The site on this target, a LysR family transcriptional regulator from Pantoea brenneri, combines leucine-rich helical surfaces with polar side chains and exposed backbone. A binder has to cover the nonpolar parts without stranding the polar groups it takes away from water. All structures and binding outcomes here are computed, and none has been checked by experiment.

Target sequence: MNDLSIFIIVFKENGFRMAAKQPDLSPSIVSESITTLEQNAGVPLSIRTTCSVTPTEAGRTLADLLPLC

Starting design, a 93-residue minibinder: PSPVEVALDRYDRWVARLERSGGRREHAAEGLRDHHRFLLERMPRRPSPAVREVDAVMRRHLIRLVLGAGRRPSAVLAEARRDLRRLRRRAAQ

In silico complex, binder last:
Amino acid sequence: MNDLSIFIIVFKENGFRMAAKQPDLSPSIVSESITTLEQNAGVPLSIRTTCSVTPTEAGRTLADLLPLC
Amino acid sequence: PSPVEVALDRYDRWVARLERSGGRREHAAEGLRDHHRFLLERMPRRPSPAVREVDAVMRRHLIRLVLGAGRRPSAVLAEARRDLRRLRRRAAQ
Repeated sequence: MNDLSIFIIVFKENGFRMAAKQPDLSPSIVSESITTLEQNAGVPLSIRTTCSVTPTEAGRTLADLLPLC
Repeated sequence: PSPVEVALDRYDRWVARLERSGGRREHAAEGLRDHHRFLLERMPRRPSPAVREVDAVMRRHLIRLVLGAGRRPSAVLAEARRDLRRLRRRAAQ
């Protein structure tokens, strides 16, 4: 599964249901994929705290642009 | 043509289209949606590492054009052309 698909699963409205179907989608894999995607994009795509992960404006743009798997 | 050559030809066509439009965000967004849809349609087939690299490089440049990120479209497209030449050379070896 590519890093863009992982990002969409995590941040699109129905993504939690799709994430439940992905047994190899661990928090560390998600974090690494988002980091790689941010490096490729050249801008932050998420804001992470100890309590939450939310998309930036750029992250929302990508999530809204693309369909789920 | 081989799968890697098909991927390179897709990349070439999108770069050329974007060069004609000056890398406008609207056209880059359509390119990114088209590329993503194409990758989804290949599931569950697994492409070779070479094909995956071409697709990843193409996606990176499309994302940069869509998001802007303080980069000039002409600079992104120049990088895309350099990467395409590099990838074609590797495929020919």

At the start, binder helix 2 lays A29, L32 and R33 against target L65, with H36 and L40 nearer the target's C-terminus. Binder helix 3 presents R59, R60, I63, R64 and L67 to a surface that includes target L4, N40, A41, A58 and T61. Every substitution is made in the template, meaning the best binder so far.

## Variant 1: L32->Q and R33->I

The L32->Q and R33->I substitutions severely compromise predicted affinity. In the template, both helix 2 residues lie against target L65, and R33 also reaches target L66. The variant cannot be placed reliably, so its contacts are unknown. A polar amide may suit these leucines poorly, and isoleucine lacks arginine's reach, but the effects cannot be separated.

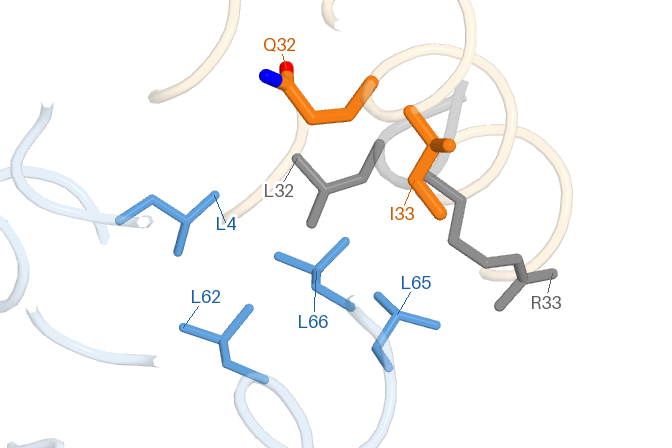
L32->Q and R33->I, overlaid on the template's pose near target L65 and L66, with old side chains gray, new ones orange and target residues blue. The close-ups each come from a single predicted structure, whose polar contacts are dashed; some don't hold up in repeat predictions, and the text doesn't count them.

## Variant 2: L32->K and L67->F

Computationally, the binder carrying L32->K and L67->F binds far less well than the template. No dependable binding mode emerges. Lysine brings charge to the position touching target L65, while on helix 3 a rigid ring replaces the leucine resting on target A58 and T61. Either could be responsible.

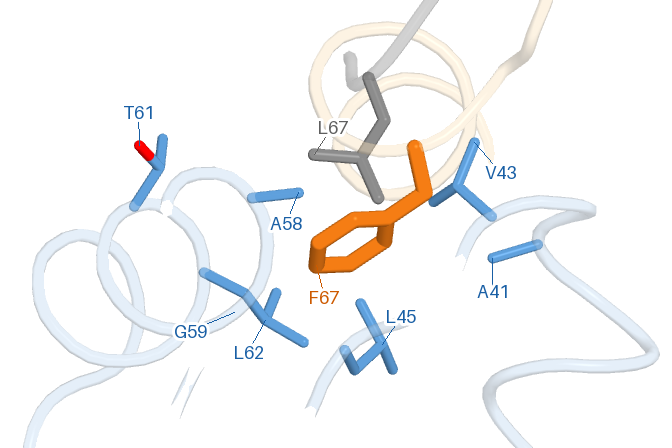
L67->F near target A58, T61 and L62.

## Variant 3: R64->M

With R64->M, the binder is likely on par with the template. On helix 3, R64 hydrogen-bonds to the backbone of target N40 and touches target A41, whereas methionine only grazes them. Binder R59 also loses touch with target N2. These contacts appear to contribute little, and the template stays.

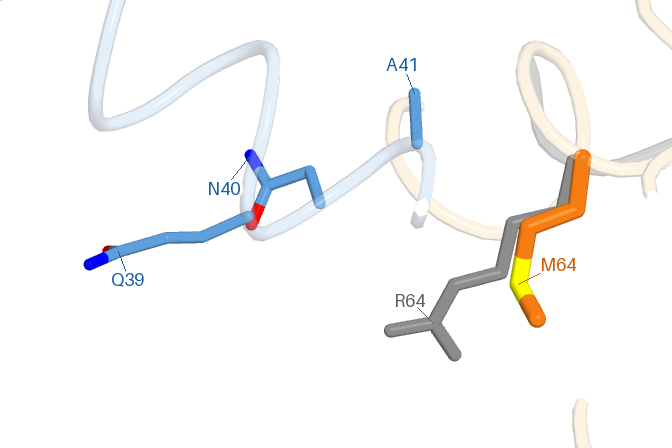
R64->M beside target N40 and A41.

## Variant 4: R33->I and L67->M

Against the template, the variant with R33->I and L67->M loses on predicted affinity. Its placement is uncertain. Both new side chains are nonpolar, so the trouble may lie in shape: a shorter, branched residue facing target L65 and L66, or a more flexible one facing target A58 and T61.

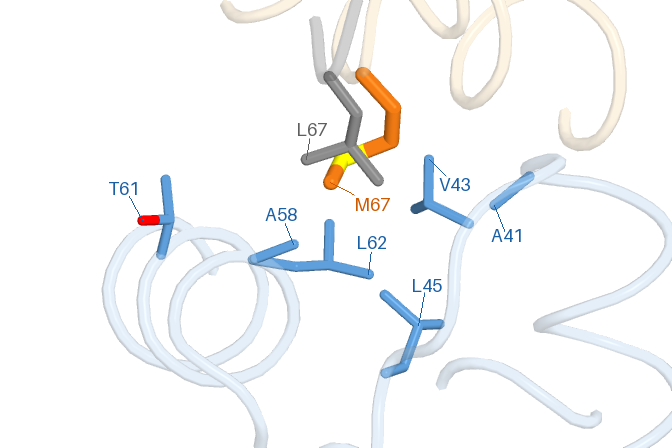
L67->M near target A58, T61 and L62.

## Variant 5: I63->F and L67->E

Swapping in I63->F and L67->E is expected to leave a weaker binder, and the modelled complex is unreliable. The original helix 3 residues cover target A41, A58 and T61. Phenylalanine may crowd the first, and glutamate may be costly to bury against the others.

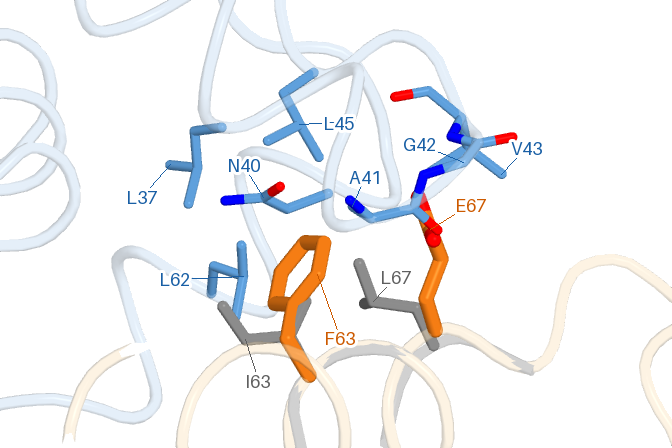
I63->F and L67->E, overlaid on the template's pose near target A41, V43 and L62.

## Variant 6: L32->A and V66->E

The prediction is that L32->A with V66->E greatly weakens binding. Binder L32 sits against target L65, which V66 on helix 3 just brushes. Removing nonpolar bulk on one side while adding charge on the other could leave that leucine poorly covered, though there is no trustworthy structure to confirm it.

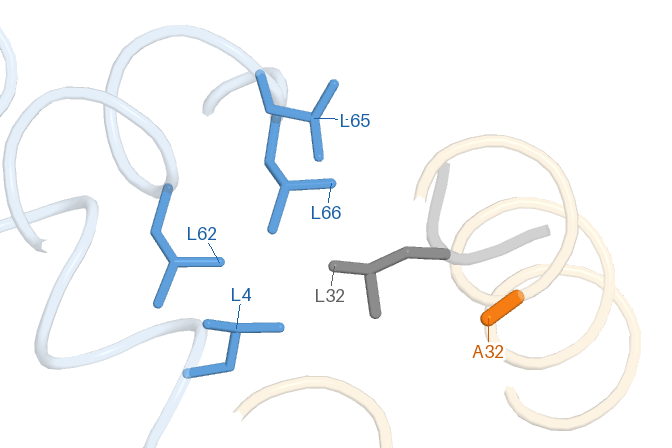
L32->A, overlaid on the template's pose near target L62, L65 and L66.

## Variant 7: H36->F and I63->V

The H36->F and I63->V substitutions sharply reduce predicted affinity, leaving the binding mode unresolved. On helix 2, H36 touches target I8 and L66 and hydrogen-bonds to the backbone of target P67. Phenylalanine keeps a ring but has no side-chain donor for that bond. Valine also shortens the residue facing target A41, so the cause may be shared.

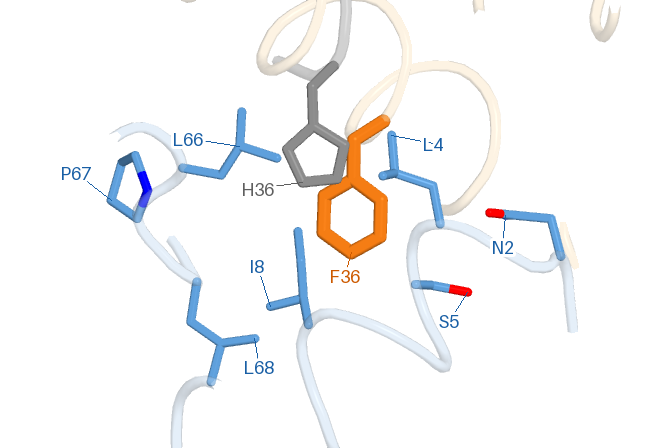
H36->F among target I8, L66 and P67.

## Variant 8: A29->D and A56->L

In the computation, the binder carrying A29->D and A56->L compares favorably with the template. On helix 2, D29 keeps alanine's contact with target L65, while position 56 on helix 3 has no consistent target contact before or after. Binder R33 trades its nonpolar contact with target L65 for a hydrogen bond to that residue's backbone, and R59 loses target N2.

Aspartate, a helical turn from R33, might help orient the arginine, but neither substitution is tested alone. Both pass into the template.

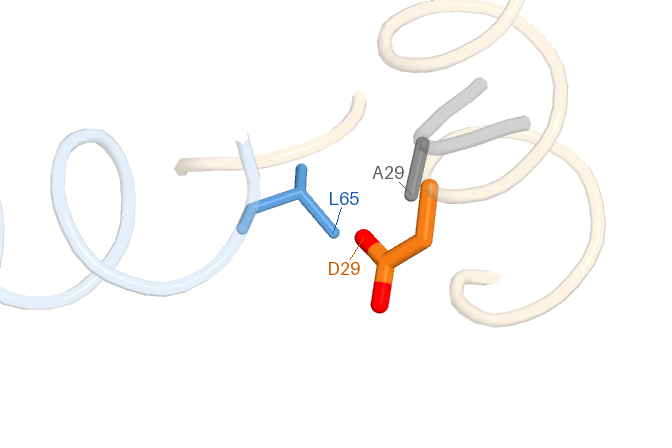
A29->D beside target L65.

## Variant 9: D55->M

D55->M likely gives a binder level with the new template. Neither side chain at this helix 3 position engages the target consistently, which may explain why losing a charge matters so little. D55 stays.

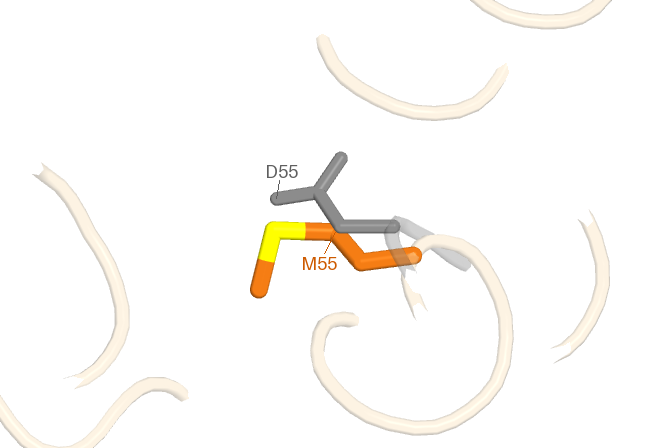
D55->M, with no target residue close enough to draw.

## Variant 10: L67->E

The L67->E variant loses heavily to the template on predicted affinity. Binder L67 now rests against target A58, T61 and L62, and with glutamate no credible pose is found. This substitution alone is enough to cause the loss, probably because the largely nonpolar patch offers a carboxylate little in exchange for its water.

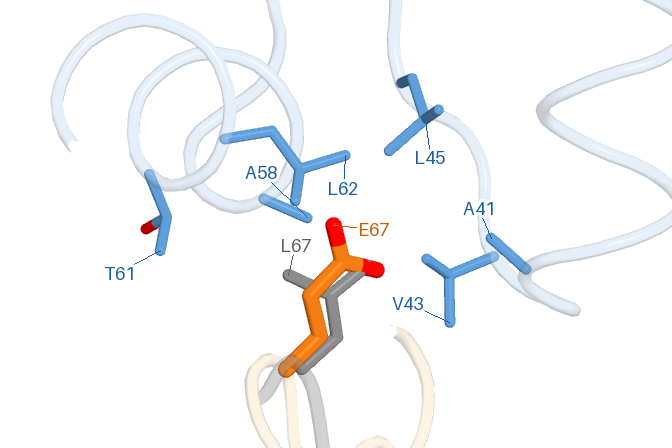
L67->E, overlaid on the template's pose near target A58, T61 and L62.

## Variant 11: Y11->F and R64->A

Introducing Y11->F and R64->A should leave a roughly equally good binder. Position 11, on helix 1, makes no lasting target contact with either ring. R64 only skims target N40 and A41 in this template, so alanine has little to give up. Neither substitution is kept.

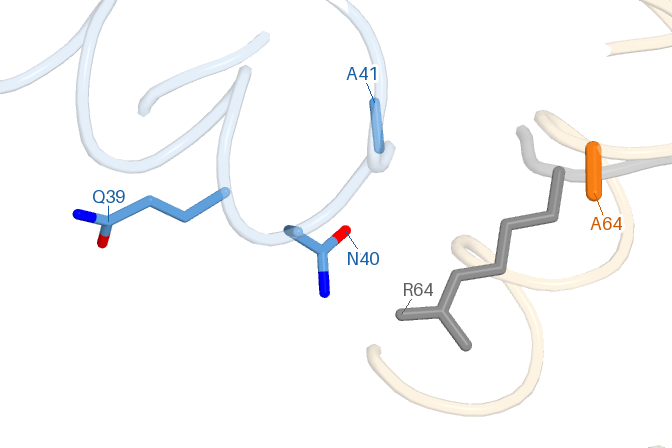
R64->A near target N40 and A41.

## Variant 12: R33->I and H36->I

R33->I with H36->I is predicted to weaken binding greatly, and the complex is poorly defined. In the template, R33 and H36 hydrogen-bond to the backbone of target L65 and P67, respectively. Isoleucine side chains can replace neither bond, which plausibly leaves this stretch of target backbone without partners.

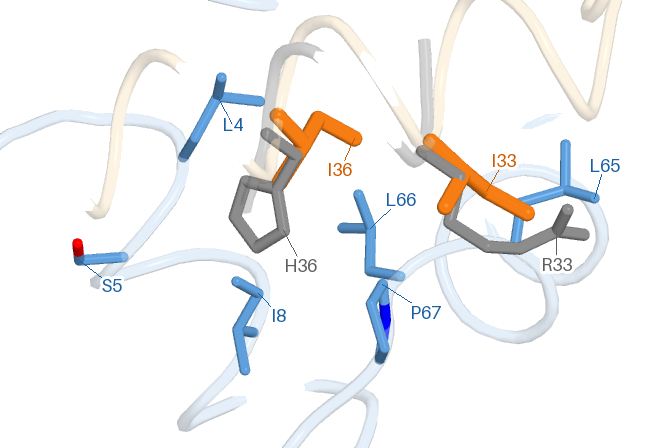
R33->I and H36->I near target I8, L65, L66 and P67.

## Variant 13: L40->A

The L40->A substitution boosts predicted affinity. Alanine at this helix 2 position still touches target C69, while binder R33 gains contact with target P67 and H36 with target S5. The smaller side chain may let the helix settle closer to the target. A40 joins the template.

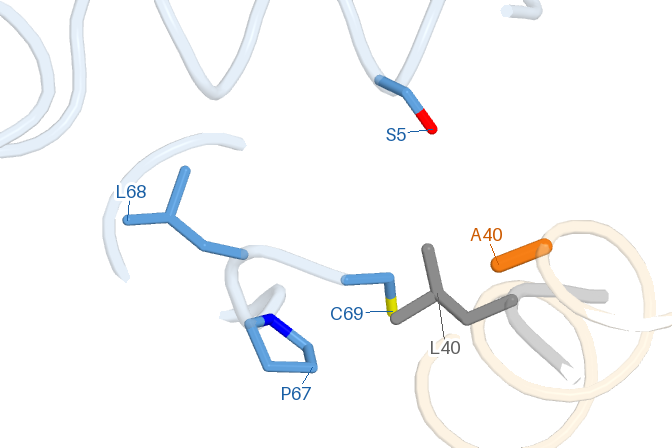
L40->A near target S5, P67 and C69.

## Variant 14: L32->F and A69->I

Computationally, the binder carrying L32->F and A69->I falls far behind the template. L32 now contacts target L66, and phenylalanine extends this to target L4, L62 and L65. In a binder loop, I69 firms up alanine's faint contact with target V43. Binder I63 also reaches target L62, and the L56 backbone hydrogen-bonds to target N40.

However, R33 reverts from hydrogen-bonding with target L65 to simply touching it, and loses target P67, while H36 loses target S5. The added bulk may displace helix 2, at a cost that the new contacts do not repay.

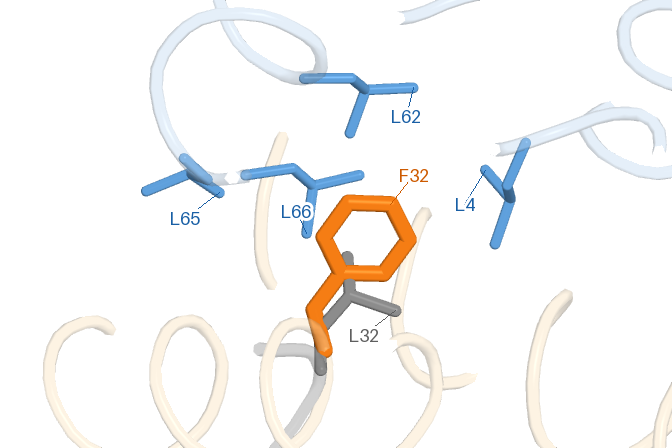
L32->F among target L4, L62, L65 and L66.

## Variant 15: A16->R and R64->A

A16->R with R64->A likely makes a better binder than the template. Position 16 on helix 1 has no steady contact with the target in either form, and A64 gives up arginine's marginal contact with target N40 and A41. The contacts do not explain the gain. R64->A was neutral alongside Y11->F, but in an earlier template, so the credit remains open. Both substitutions are carried forward.

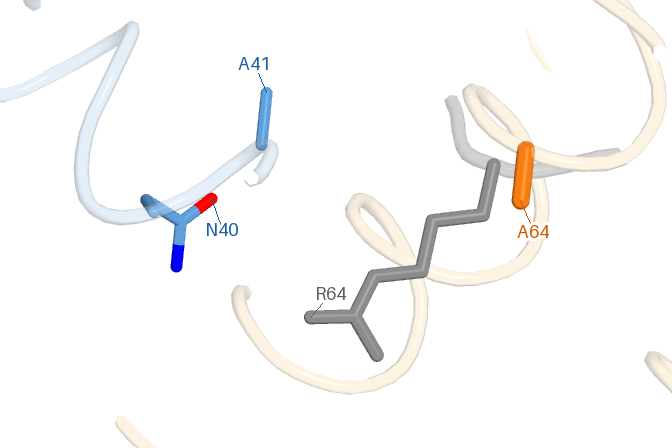
R64->A beside target N40 and A41.

## Variant 16: R59->M

Against the template, the R59->M variant loses by a wide margin on predicted affinity. On helix 3, R59 now forms a salt bridge with target D3, hydrogen-bonds to target N40 and lies along target L4. Methionine keeps only the L4 contact, suggesting that the charged, hydrogen-bonding tip is what matters. Binder R33 also loses target P67, and H36 loses target I8.

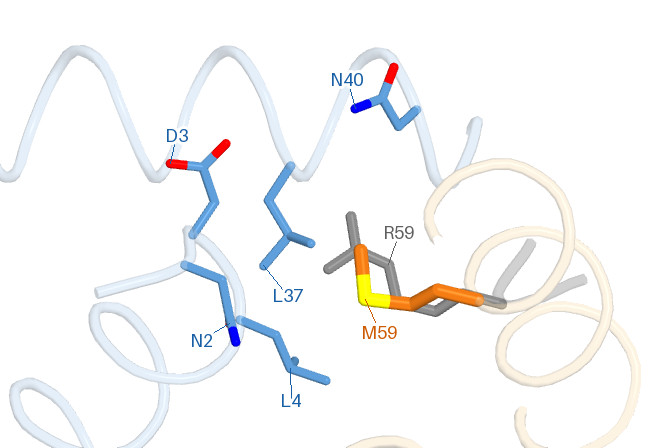
R59->M near target D3, L4 and N40.

## Variant 17: H36->A and R59->M

Swapping in H36->A and R59->M is expected to leave a much weaker binder, with no settled pose. Alanine removes a ring that now nestles among target L4, S5, I8, L66, P67 and C69, along with its backbone hydrogen bond. Since R59->M is already very costly alone, the share due to H36->A is unknown.

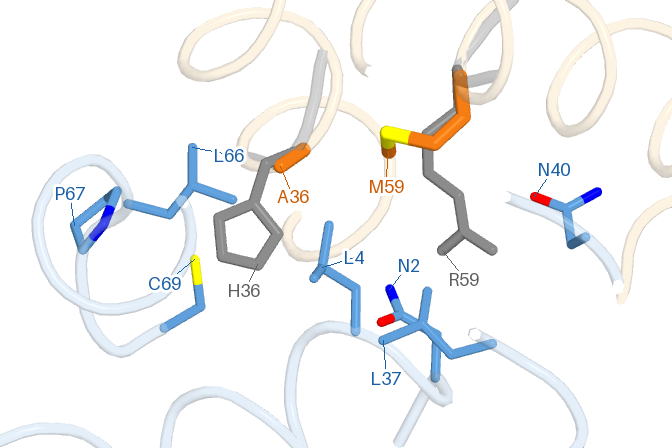
H36->A and R59->M, overlaid on the template's pose near target L4, N40, L66 and P67.

## Variant 18: H36->Y and L56->I

The prediction is that H36->Y with L56->I weakens binding severely, and no convincing complex forms. Tyrosine can donate a hydrogen bond, but its greater length may keep it from meeting the backbone of target P67 as histidine does. Binder L56 is only lightly in touch with target N40, although branched isoleucine could disturb helix 3.

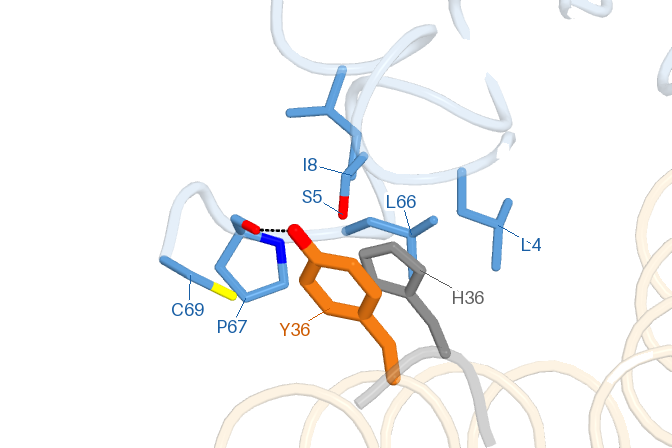
H36->Y among target S5, I8, L66 and P67.

## Variant 19: L32->K

The L32->K substitution drastically compromises predicted affinity. Leucine lies against target L66, whereas the lysine variant cannot be positioned with confidence. The likely cost is placing a charge among the target's leucines, which may also account for the loss in variant 2.

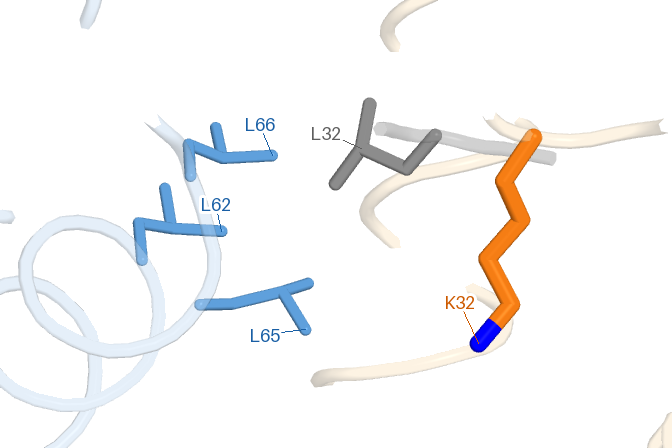
L32->K, overlaid on the template's pose near target L62, L65 and L66.

## What the predictions favor

The best design is variant 15, which carries A16->R, A29->D, L40->A, A56->L and R64->A. It is predicted to bind far better than the starting design, with a confidently modelled interface.

Final sequence: PSPVEVALDRYDRWVRRLERSGGRREHADEGLRDHHRFLAERMPRRPSPAVREVDLVMRRHLIALVLGAGRRPSAVLAEARRDLRRLRRRAAQ

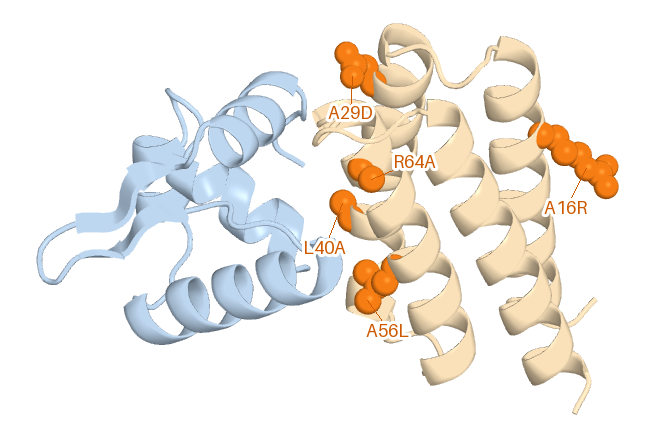
The final complex, with the target pale blue, the binder pale orange and side chains that differ from the start shown as orange spheres.

The predictions favor well-fitted nonpolar contacts flanked by specific polar ones. Binder L32 covers target L66, and binder L67 covers target A58, T61 and L62. Lysine at 32 and glutamate at 67 are each very costly alone, and no other replacement tried at these positions matches leucine, though all came paired with another substitution. Binder D29 and V66 flank target L65, and I63 covers target A41.

Among the polar contacts, the evidence is clearest for binder R59, whose arginine engages target D3 and N40. R33 and H36 are also worth keeping for their hydrogen bonds to the backbone of target L65 and P67, although neither was changed alone. Binder R37 adds contact with target P67, and R60 bonds to the backbone of target N40. Position 40 favors small alanine over leucine opposite target C69, while positions 55 and 64 tolerate change.

The changes to avoid are charge on the nonpolar patches, nonpolar replacements for the hydrogen-bonding residues at 33, 36 and 59, and added bulk that gains contact at the expense of helix 2's fit along the target's C-terminal backbone.